# Side-chain changes in a minibinder against a DinB superfamily protein

The target is a DinB superfamily protein from Cytophagales.

Target sequence: MQESQRIADQLKRSMEGEAWHGPALLELLADVSAPEAAAHPLPVAHSIWELCLHLNCWQVAVLQRLQGQAMEYAPDEDWPTPPAPTEAAWQQALEQLQYTYRQLQAAILQLPDEQLEQPCPGKNYSLYILLHGLIQHILYHGGQIALLRKALQV

Starting binder sequence: KTPKELLEETKESFVRQAVAIAENMQEFIEGNPNASPEEIEAQAEVLRAQQRRLIRNFVLVVRLILKQAAEEEAAQ

Folding the sequences together gives this model.
Amino acid sequence: MQESQRIADQLKRSMEGEAWHGPALLELLADVSAPEAAAHPLPVAHSIWELCLHLNCWQVAVLQRLQGQAMEYAPDEDWPTPPAPTEAAWQQALEQLQYTYRQLQAAILQLPDEQLEQPCPGKNYSLYILLHGLIQHILYHGGQIALLRKALQV
Amino acid sequence: KTPKELLEETKESFVRQAVAIAENMQEFIEGNPNASPEEIEAQAEVLRAQQRRLIRNFVLVVRLILKQAAEEEAAQ
Repeated sequence: MQESQRIADQLKRSMEGEAWHGPALLELLADVSAPEAAAHPLPVAHSIWELCLHLNCWQVAVLQRLQGQAMEYAPDEDWPTPPAPTEAAWQQALEQLQYTYRQLQAAILQLPDEQLEQPCPGKNYSLYILLHGLIQHILYHGGQIALLRKALQV
Repeated sequence: KTPKELLEETKESFVRQAVAIAENMQEFIEGNPNASPEEIEAQAEVLRAQQRRLIRNFVLVVRLILKQAAEEEAAQ
């Protein structure tokens, strides 16, 4: 099995399941309503909706870097402001996240393993580190979402 | 999936998301009949930012599909 296939499998487990630790990102998001996603049960922390948009920003950035584009966000550009919290808008945010994830999965599966050792465009680290960093970032914010879900269920 | 099928799916996803942005603005206006001009403009700016991201993402994905199709053709 190629290393790019192993990475794509780990991305799938972090996003869809079955993750080793428990619920994957999309499982955590599946039963969240728009009011819950927009809420700030921890006032100084990001909402679930803001975390979802932020995660998609980084999926887009990784996809662009896999295409050879150096890509940087301006300060706070990777933290979009959510729209008015309608259920349609929340479902659209979830659809966008899943759409970008599917494009990433396809791009990683087509990535030759020799390219994993190449520098990430504009960075001092490899595409290997970039892709594992994306997986780590998904799980890091998944943990925050899991905590926010618990706070909102009370 | 063929490149043609992937491009069609990408177009369909783009259209759904563009329609959802318009529906969100309409729902905001209907749900906030006393919104000030400043409140209307603030929401419109949020949705303009979403639209800019939507277009950027669409261009990115279309370019990816076409690049992969060209690489497969050259490898024949």

All structures and outcomes here are computed predictions, and none has been tested experimentally.

## Arginine 53 to methionine

Changing binder arginine 53 to methionine gives a poorer predicted binder. From helix 2, Arg53 hydrogen-bonds to the backbone of target Glu77 and rests against Pro80. Methionine cannot donate that bond, which may be why the variant has no reliable placement in this background. The starting design remains the parent sequence.

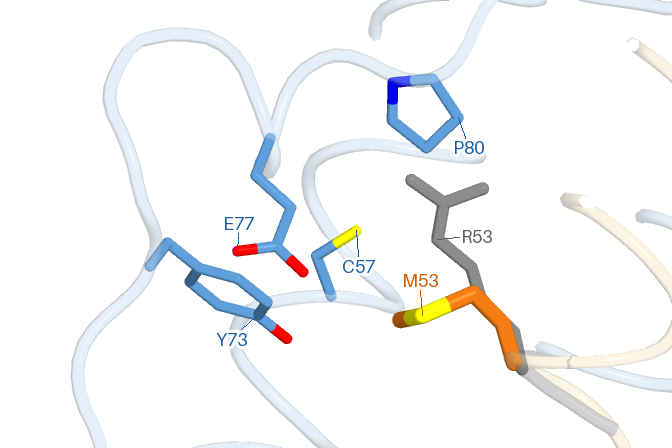
Arginine 53 to methionine, overlaid on the parent pose near target Glu77 and Pro80, with the old side chain gray, the new one orange and target residues blue. Throughout, dashed lines are the polar contacts of just the one model drawn; a bond that most other predictions lack is treated as absent in the text.

## Arginine 16 to tryptophan, valine 46 to leucine, leucine 60 to phenylalanine

Together, arginine 16 to tryptophan, valine 46 to leucine and leucine 60 to phenylalanine are disfavored by the calculation. In the parent sequence, Arg16 forms a salt bridge with target Glu95, Val46 meets target Thr81 and Pro83, and Leu60 lies against target Leu63, Gln64 and Gln67. No dependable complex emerges, and either the lost charge or the added bulk could be responsible.

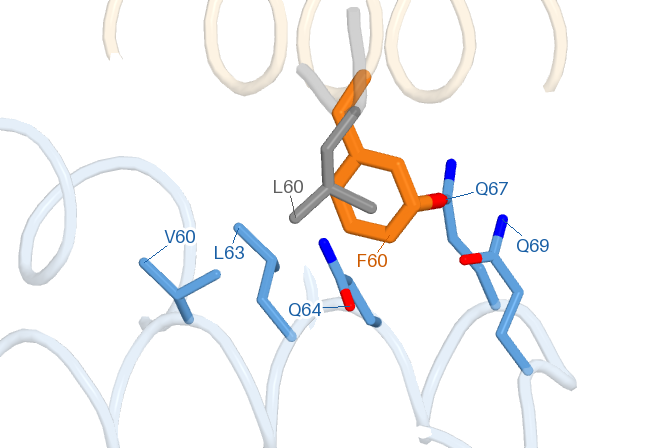
Leucine 60 to phenylalanine beside target Leu63, Gln64 and Gln67.

## Glutamine 43 to arginine

With glutamine 43 changed to arginine, the design is predicted to bind much more weakly. Binder Gln43, on helix 2, touches target Ala84 and hydrogen-bonds to its backbone. The variant's position is uncertain, perhaps because a longer, charged side chain fits badly against this loop.

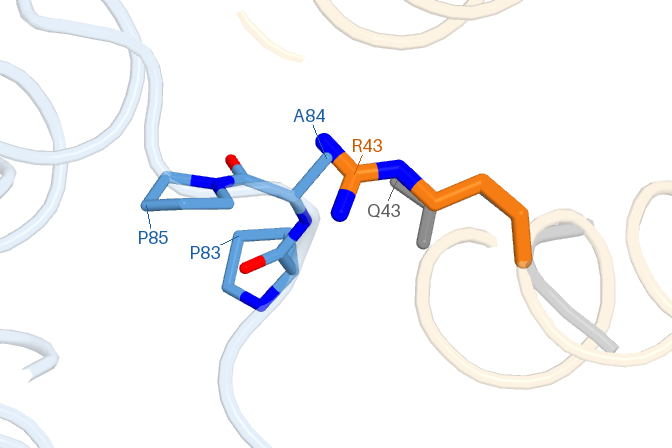
Glutamine 43 to arginine, overlaid on the parent pose by target Pro83, Ala84 and Pro85.

## Asparagine 57 to phenylalanine

Changing asparagine 57 to phenylalanine gives a far better predicted binder. Asn57, on binder helix 2, contacts only target Val60, whereas the ring also reaches Tyr99 and Thr100. The likely gain is that a nonpolar side chain now covers a largely hydrophobic patch, where an amide would pay to shed its water.

The binder shifts and gives up hydrogen bonds from its Thr10, Gln17 and Asn24 to target Tyr99, Gln92 and the Ala84 backbone, respectively. Better packing apparently outweighs these losses, and this variant becomes the parent sequence.

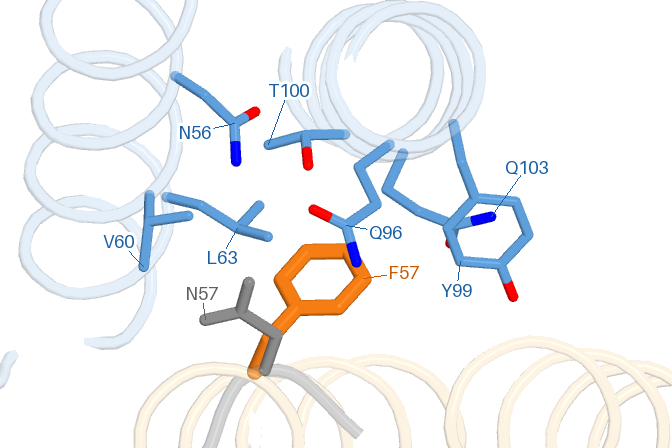
Asparagine 57 to phenylalanine among target Val60, Tyr99 and Thr100.

## Arginine 16 to methionine, leucine 54 to lysine, phenylalanine 57 to tyrosine

The variant combining arginine 16 to methionine, leucine 54 to lysine and phenylalanine 57 to tyrosine is strongly disfavored by the calculation. It removes the salt bridge to target Glu95, puts a charge where Leu54 grazes target Gln96, and adds a hydroxyl to the ring facing target Val60 and Tyr99. Burying polar groups without partners is costly, but with no trustworthy pose and simultaneous changes, the cause stays open.

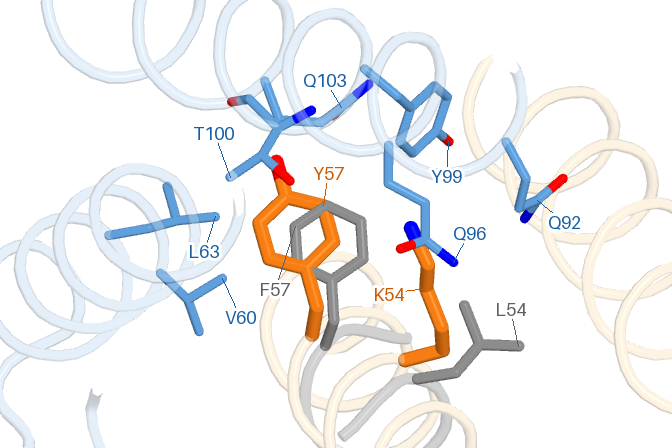
Phenylalanine 57 to tyrosine and leucine 54 to lysine, overlaid on the parent pose near target Val60, Gln96 and Tyr99.

## Glutamine 17 to arginine, leucine 60 to phenylalanine, arginine 63 to methionine

Changing glutamine 17 to arginine, leucine 60 to phenylalanine and arginine 63 to methionine produces a much poorer predicted binder. In the parent sequence, Gln17 hydrogen-bonds to target Gln96, Leu60 sits against target Gln64 and Gln67, and Arg63 brushes target Gln67 and Gln69. The variant cannot be placed with confidence, so there are no new contacts to show which change hurts.

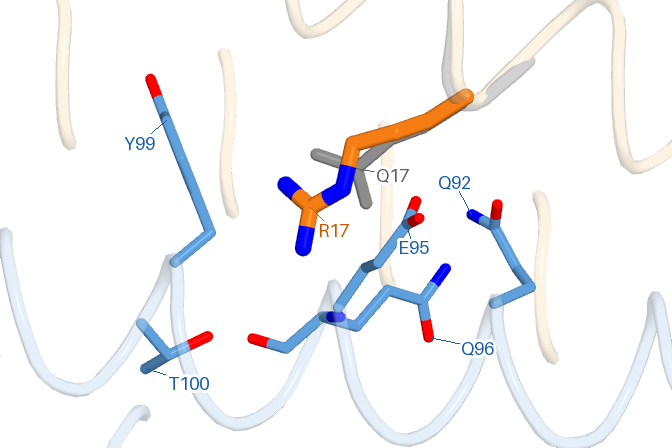
Glutamine 17 to arginine, overlaid on the parent pose near target Gln92, Glu95 and Gln96.

## Glutamate 27 to glutamine

A change from glutamate 27 to glutamine is predicted to weaken binding. Glu27, on binder helix 1, only skims target Thr86 and Ala88, while Gln27 hydrogen-bonds to target His132. That histidine is outside the parent's site, so the bond may reflect a competing placement more than a reinforced interface.

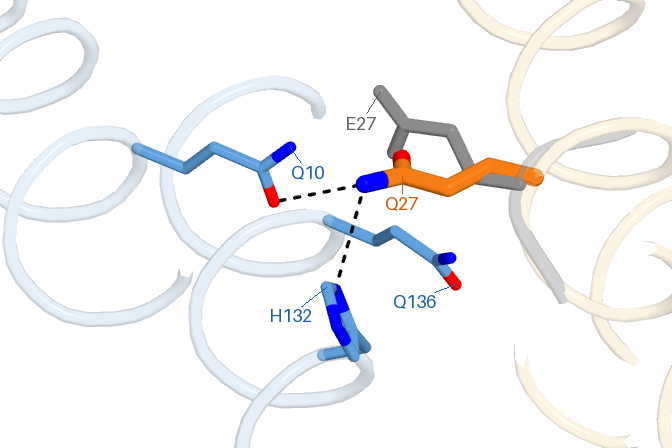
Glutamate 27 to glutamine near target His132 and Gln136, with the parent overlaid on the variant's pose.

## Phenylalanine 57 to isoleucine

Going from phenylalanine 57 to isoleucine is favored by the calculation. Ile57 keeps target Val60 and Tyr99 and trades Thr100 for Gln96. The pose adjusts, letting binder Gln50 hydrogen-bond to target Gln92 while binder Arg56 and Val61 settle against target Val60 and Tyr99, respectively. A more compact hydrophobic residue plausibly covers the patch while letting its neighbors approach. Ile57 is carried forward.

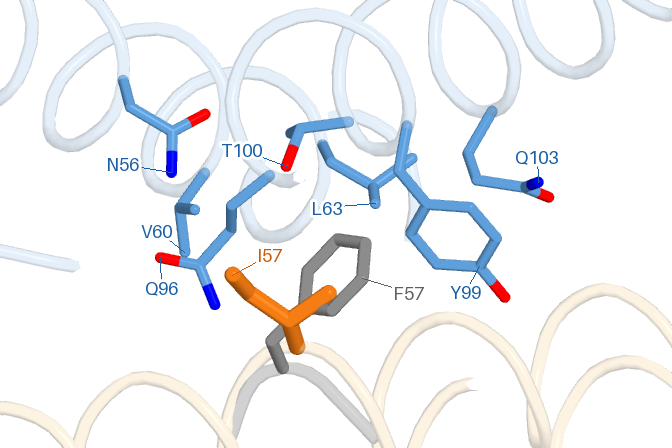
Phenylalanine 57 to isoleucine among target Val60, Gln96 and Tyr99.

## Threonine 10 to alanine, arginine 53 to methionine, leucine 54 to alanine

With threonine 10 to alanine, arginine 53 to methionine and leucine 54 to alanine, the variant is predicted to bind more tightly. Met53 leaves the arginine's contact with target Pro80 for Cys57 and Val60, extending the nonpolar contact beside binder Ile57. Ala10 and Ala54, like their predecessors, hardly reach target Tyr99 and Gln96.

Binder Gln17, Asn24 and Gln50 all lose hydrogen bonds to target Gln92. Instead, Gln17 leans on target Gln96, Asn24 regains the target Ala84 backbone, and Gln50 meets target Pro83. Met53 alone is disfavored in the starting design, so its value may depend on Ile57 or the alanines, and no single change can take the credit. All three enter the parent sequence.

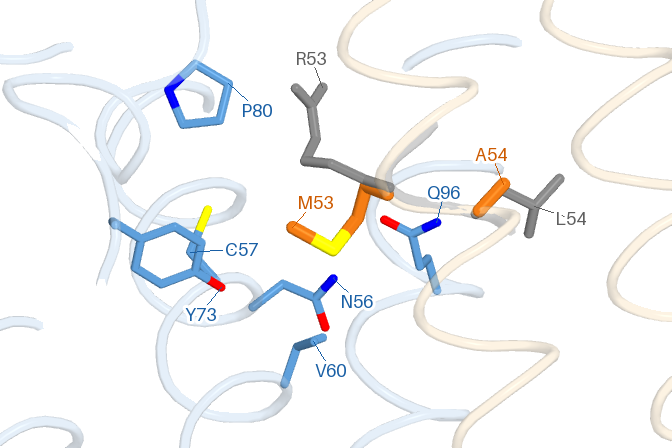
Arginine 53 to methionine and leucine 54 to alanine near target Cys57, Val60, Pro80 and Gln96.

## Serine 13 to histidine

Changing serine 13 to histidine leaves predicted binding about the same. Both residues contact target Tyr99 from helix 1, and histidine adds a hydrogen bond to target Glu95. That bond may merely replace ones made with water. The parent sequence keeps Ser13.

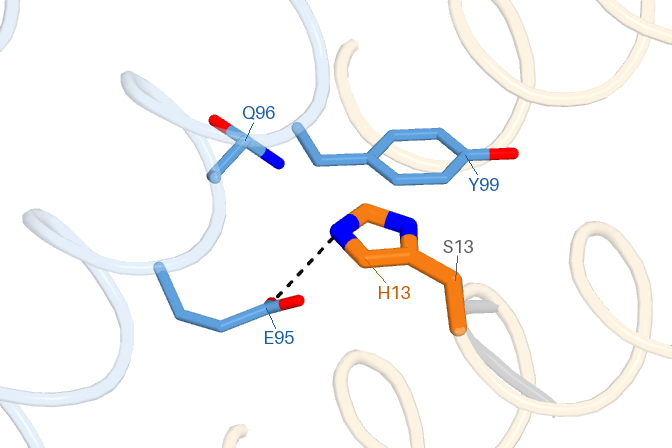
Serine 13 to histidine beside target Glu95, Gln96 and Tyr99.

## Glutamate 27 to glutamine, arginine 56 to tyrosine, leucine 64 to threonine

Combining glutamate 27 to glutamine, arginine 56 to tyrosine and leucine 64 to threonine makes a far poorer predicted binder. Position 27 stays marginal to target Thr86. Tyr56 retains target Val60, adds Met71 and hydrogen-bonds to Gln64, but forfeits the arginine's salt bridge to Glu77. Thr64 hydrogen-bonds to target Gln67 in place of the leucine's contact with Ala107.

Binder Met53 also loses its packing with target Cys57, as does binder Arg63 with target Gln69. The new contacts seem not to repay these losses, though the changes cannot be weighed separately.

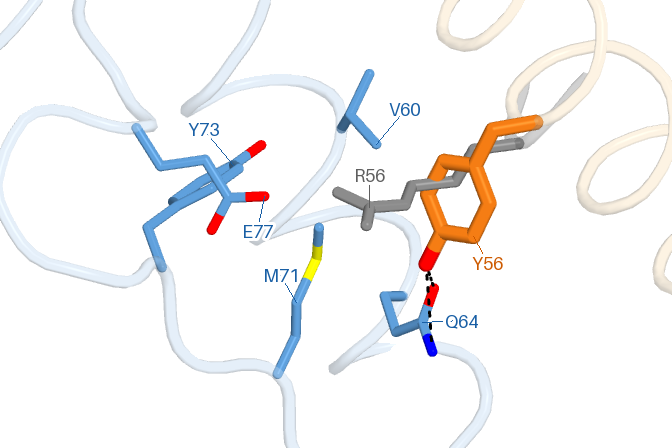
Arginine 56 to tyrosine among target Val60, Gln64, Met71 and Glu77.

## Asparagine 24 to tryptophan

Asparagine 24 to tryptophan is heavily disfavored by the calculation. Asn24 ties binder helix 1 to the backbone of target Ala84 through a hydrogen bond. Trp24 instead lies against target Gln92 and Glu95 in a different pose, suggesting that the large ring cannot stand in for a short amide beside the loop.

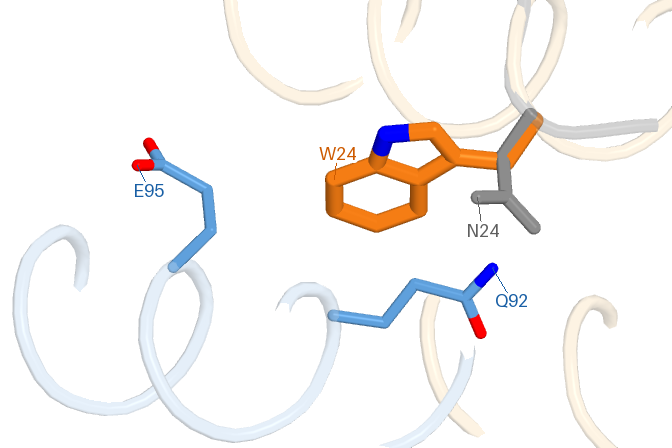
Asparagine 24 to tryptophan near target Gln92 and Glu95, with the parent overlaid on the variant's pose.

## Leucine 60 to phenylalanine

Made alone, the change from leucine 60 to phenylalanine gives a poorer predicted binder. The ring keeps target Leu63 and Gln64 and spreads over Gln67 and Gln69, but the backbone hydrogen bond to Gln67 disappears. Although some neighbors gain contacts, binder Arg63 loses target Gln69 and binder Leu64 loses target Ala107. The larger residue appears to win surface by disturbing useful interactions around it.

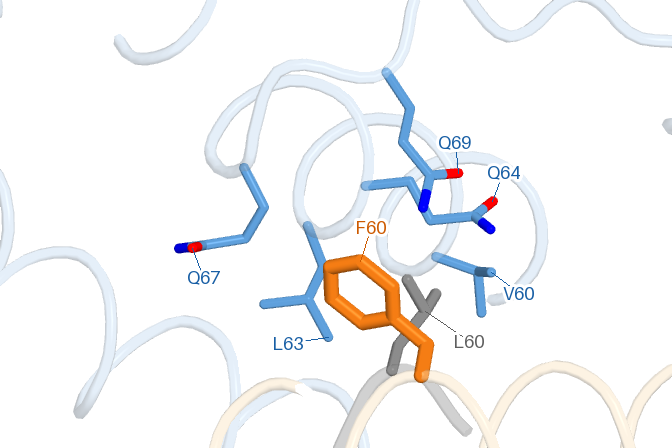
Leucine 60 to phenylalanine beside target Leu63, Gln64, Gln67 and Gln69.

## Glutamine 17 to leucine

After changing glutamine 17 to leucine, predicted binding is much weaker. Gln17, on binder helix 1, both touches and hydrogen-bonds to target Gln96. Leucine has no polar side-chain atoms and ends up against target Tyr140 and Gly143 in another pose, so the amide probably helps specify where the binder sits.

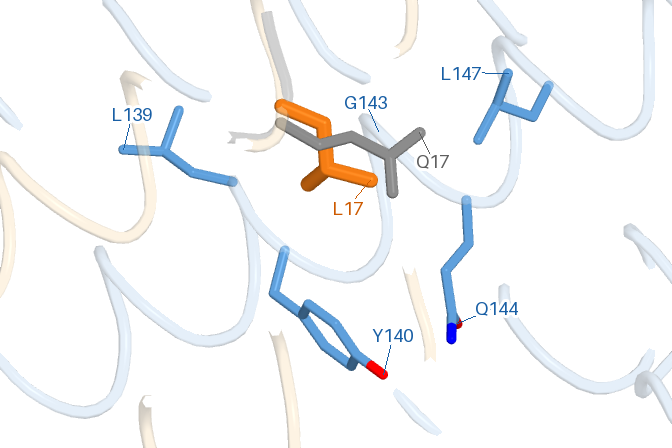
Glutamine 17 to leucine near target Tyr140 and Gly143, with the parent overlaid on the variant's pose.

## Alanine 20 to serine

Alanine 20 to serine is essentially neutral in the calculation. Either small side chain rests against target Gln92, and binder Glu27 gains a contact with target Thr86. There seems to be room for a hydroxyl but no reward for it, and Ala20 stays.

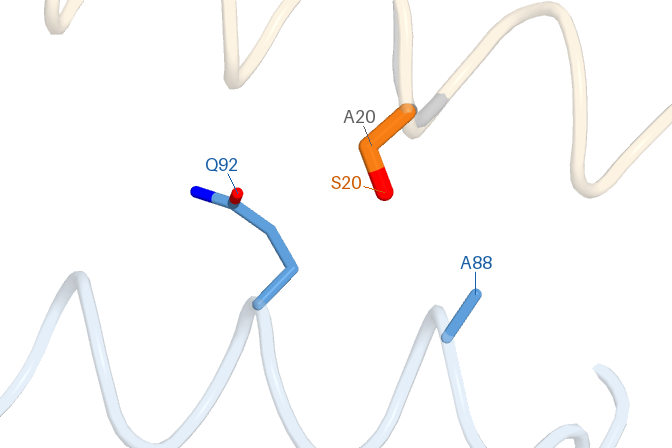
Alanine 20 to serine beside target Ala88 and Gln92.

## Asparagine 24 to tyrosine

Changing asparagine 24 to tyrosine yields a much poorer predicted binder. The hydrogen bond to the target Ala84 backbone goes, and Tyr24 finds no lasting partner. The binder shifts, drawing its Ala20 off target Gln92. As with tryptophan, an aromatic ring seems ill suited to this spot.

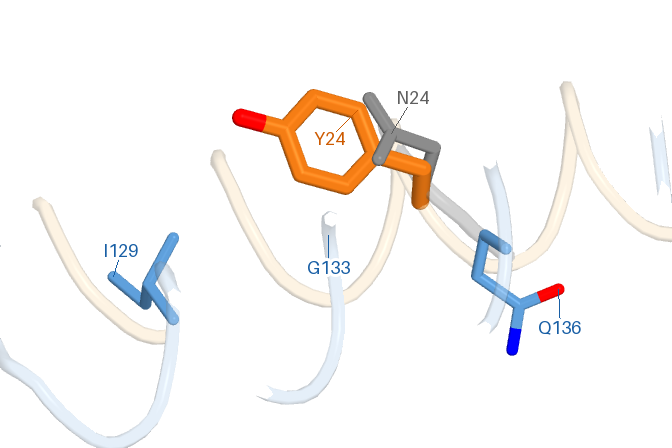
Asparagine 24 to tyrosine with target Ile129, Gly133 and Gln136, the parent overlaid on the variant's pose.

## Alanine 54 to aspartate

With alanine 54 changed to aspartate, the variant is predicted to bind about as tightly as the parent sequence. Asp54 turns a glancing contact with target Gln96 into a hydrogen bond. Binder Glu27 gains target Thr86 while binder Gln50 loses target Pro83, so the effects may cancel. Ala54 is retained.

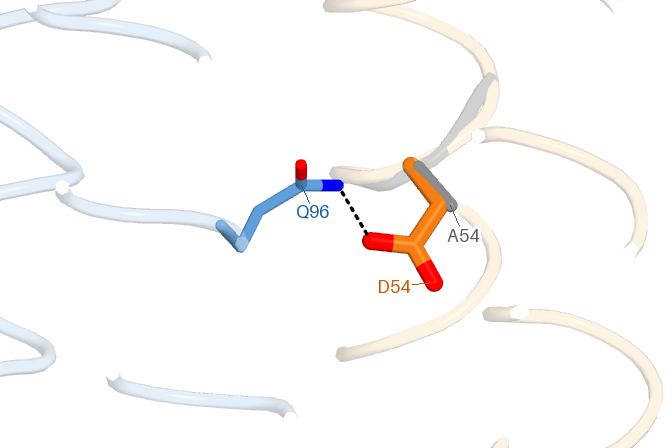
Alanine 54 to aspartate beside target Gln96.

## Glutamate 27 to tyrosine

Glutamate 27 to tyrosine is disfavored by the calculation. Glu27 scarcely reaches target Thr86, whereas Tyr27 nestles among target Tyr128, Ile129, His132 and Gln136 and hydrogen-bonds to the histidine. These contacts belong to a different pose, so they presumably come at the expense of the existing interface.

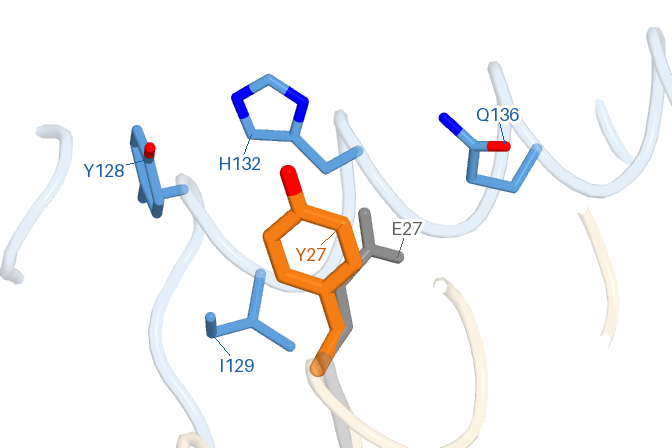
Glutamate 27 to tyrosine among target Tyr128, Ile129, His132 and Gln136, with the parent overlaid on the variant's pose.

## Alanine 10 to isoleucine, arginine 16 to asparagine, glutamine 17 to leucine

The variant carrying alanine 10 to isoleucine, arginine 16 to asparagine and glutamine 17 to leucine is predicted to bind far more weakly. It sits differently, with Ile10 touching target Gln103 and making a backbone hydrogen bond to it. Asn16 only brushes target Glu95, ending the salt bridge, and Leu17 lies against target Glu95, Gln96 and Tyr99 without the glutamine's hydrogen bond. Leu17 is strongly disfavored on its own and could suffice to explain this. The parent sequence is unchanged.

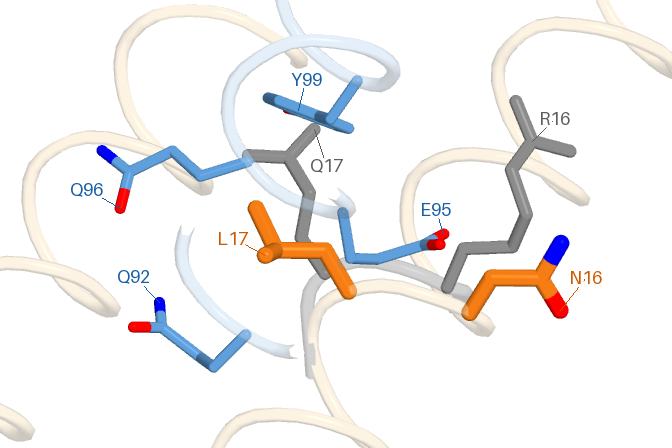
Glutamine 17 to leucine and arginine 16 to asparagine near target Glu95, Gln96 and Tyr99, with the parent overlaid on the variant's pose.

## The final design and what this target wants

The best design carries threonine 10 to alanine, arginine 53 to methionine, leucine 54 to alanine and asparagine 57 to isoleucine. It is a far better predicted binder than the start, with a confidently modelled interface.

Final sequence: KTPKELLEEAKESFVRQAVAIAENMQEFIEGNPNASPEEIEAQAEVLRAQQRMAIRIFVLVVRLILKQAAEEEAAQ

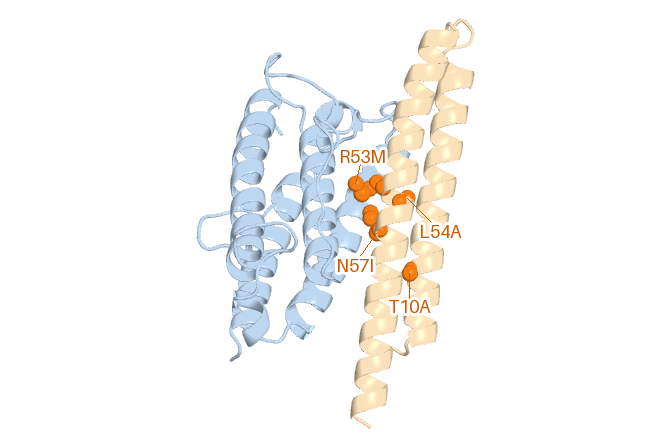
The final complex, with the target pale blue, the binder pale orange and side chains that differ from the start as orange spheres.

The predictions favor a hydrophobic center on binder helix 2, facing target Val60 and Tyr99. Position 57 gives the clearest evidence: phenylalanine is far ahead of asparagine, and isoleucine is better still. Around it, binder Met53 covers target Cys57 and Val60, Leu60 meets target Leu63 and Gln64, Val61 meets target Tyr99 and Gln103, and Leu64 reaches target Ala107. Met53 is supported only alongside Ile57, Ala10 and Ala54.

Around that center, the predictions favor keeping specific polar partners, above all binder Gln17 with target Gln96 and binder Asn24 with the target Ala84 backbone. The favored design also pairs its Arg16, Arg56 and Arg63 with target Glu95, Glu77 and Gln69, although no variant changes these arginines alone. Histidine at 13, serine at 20 and aspartate at 54 are tolerated without predicted gain.

The calculations argue against leucine at binder position 17, large aromatics at 24, glutamine or tyrosine at 27, arginine at 43 and phenylalanine at 60. An added contact or hydrogen bond is best judged by what happens to the rest of the modelled interface.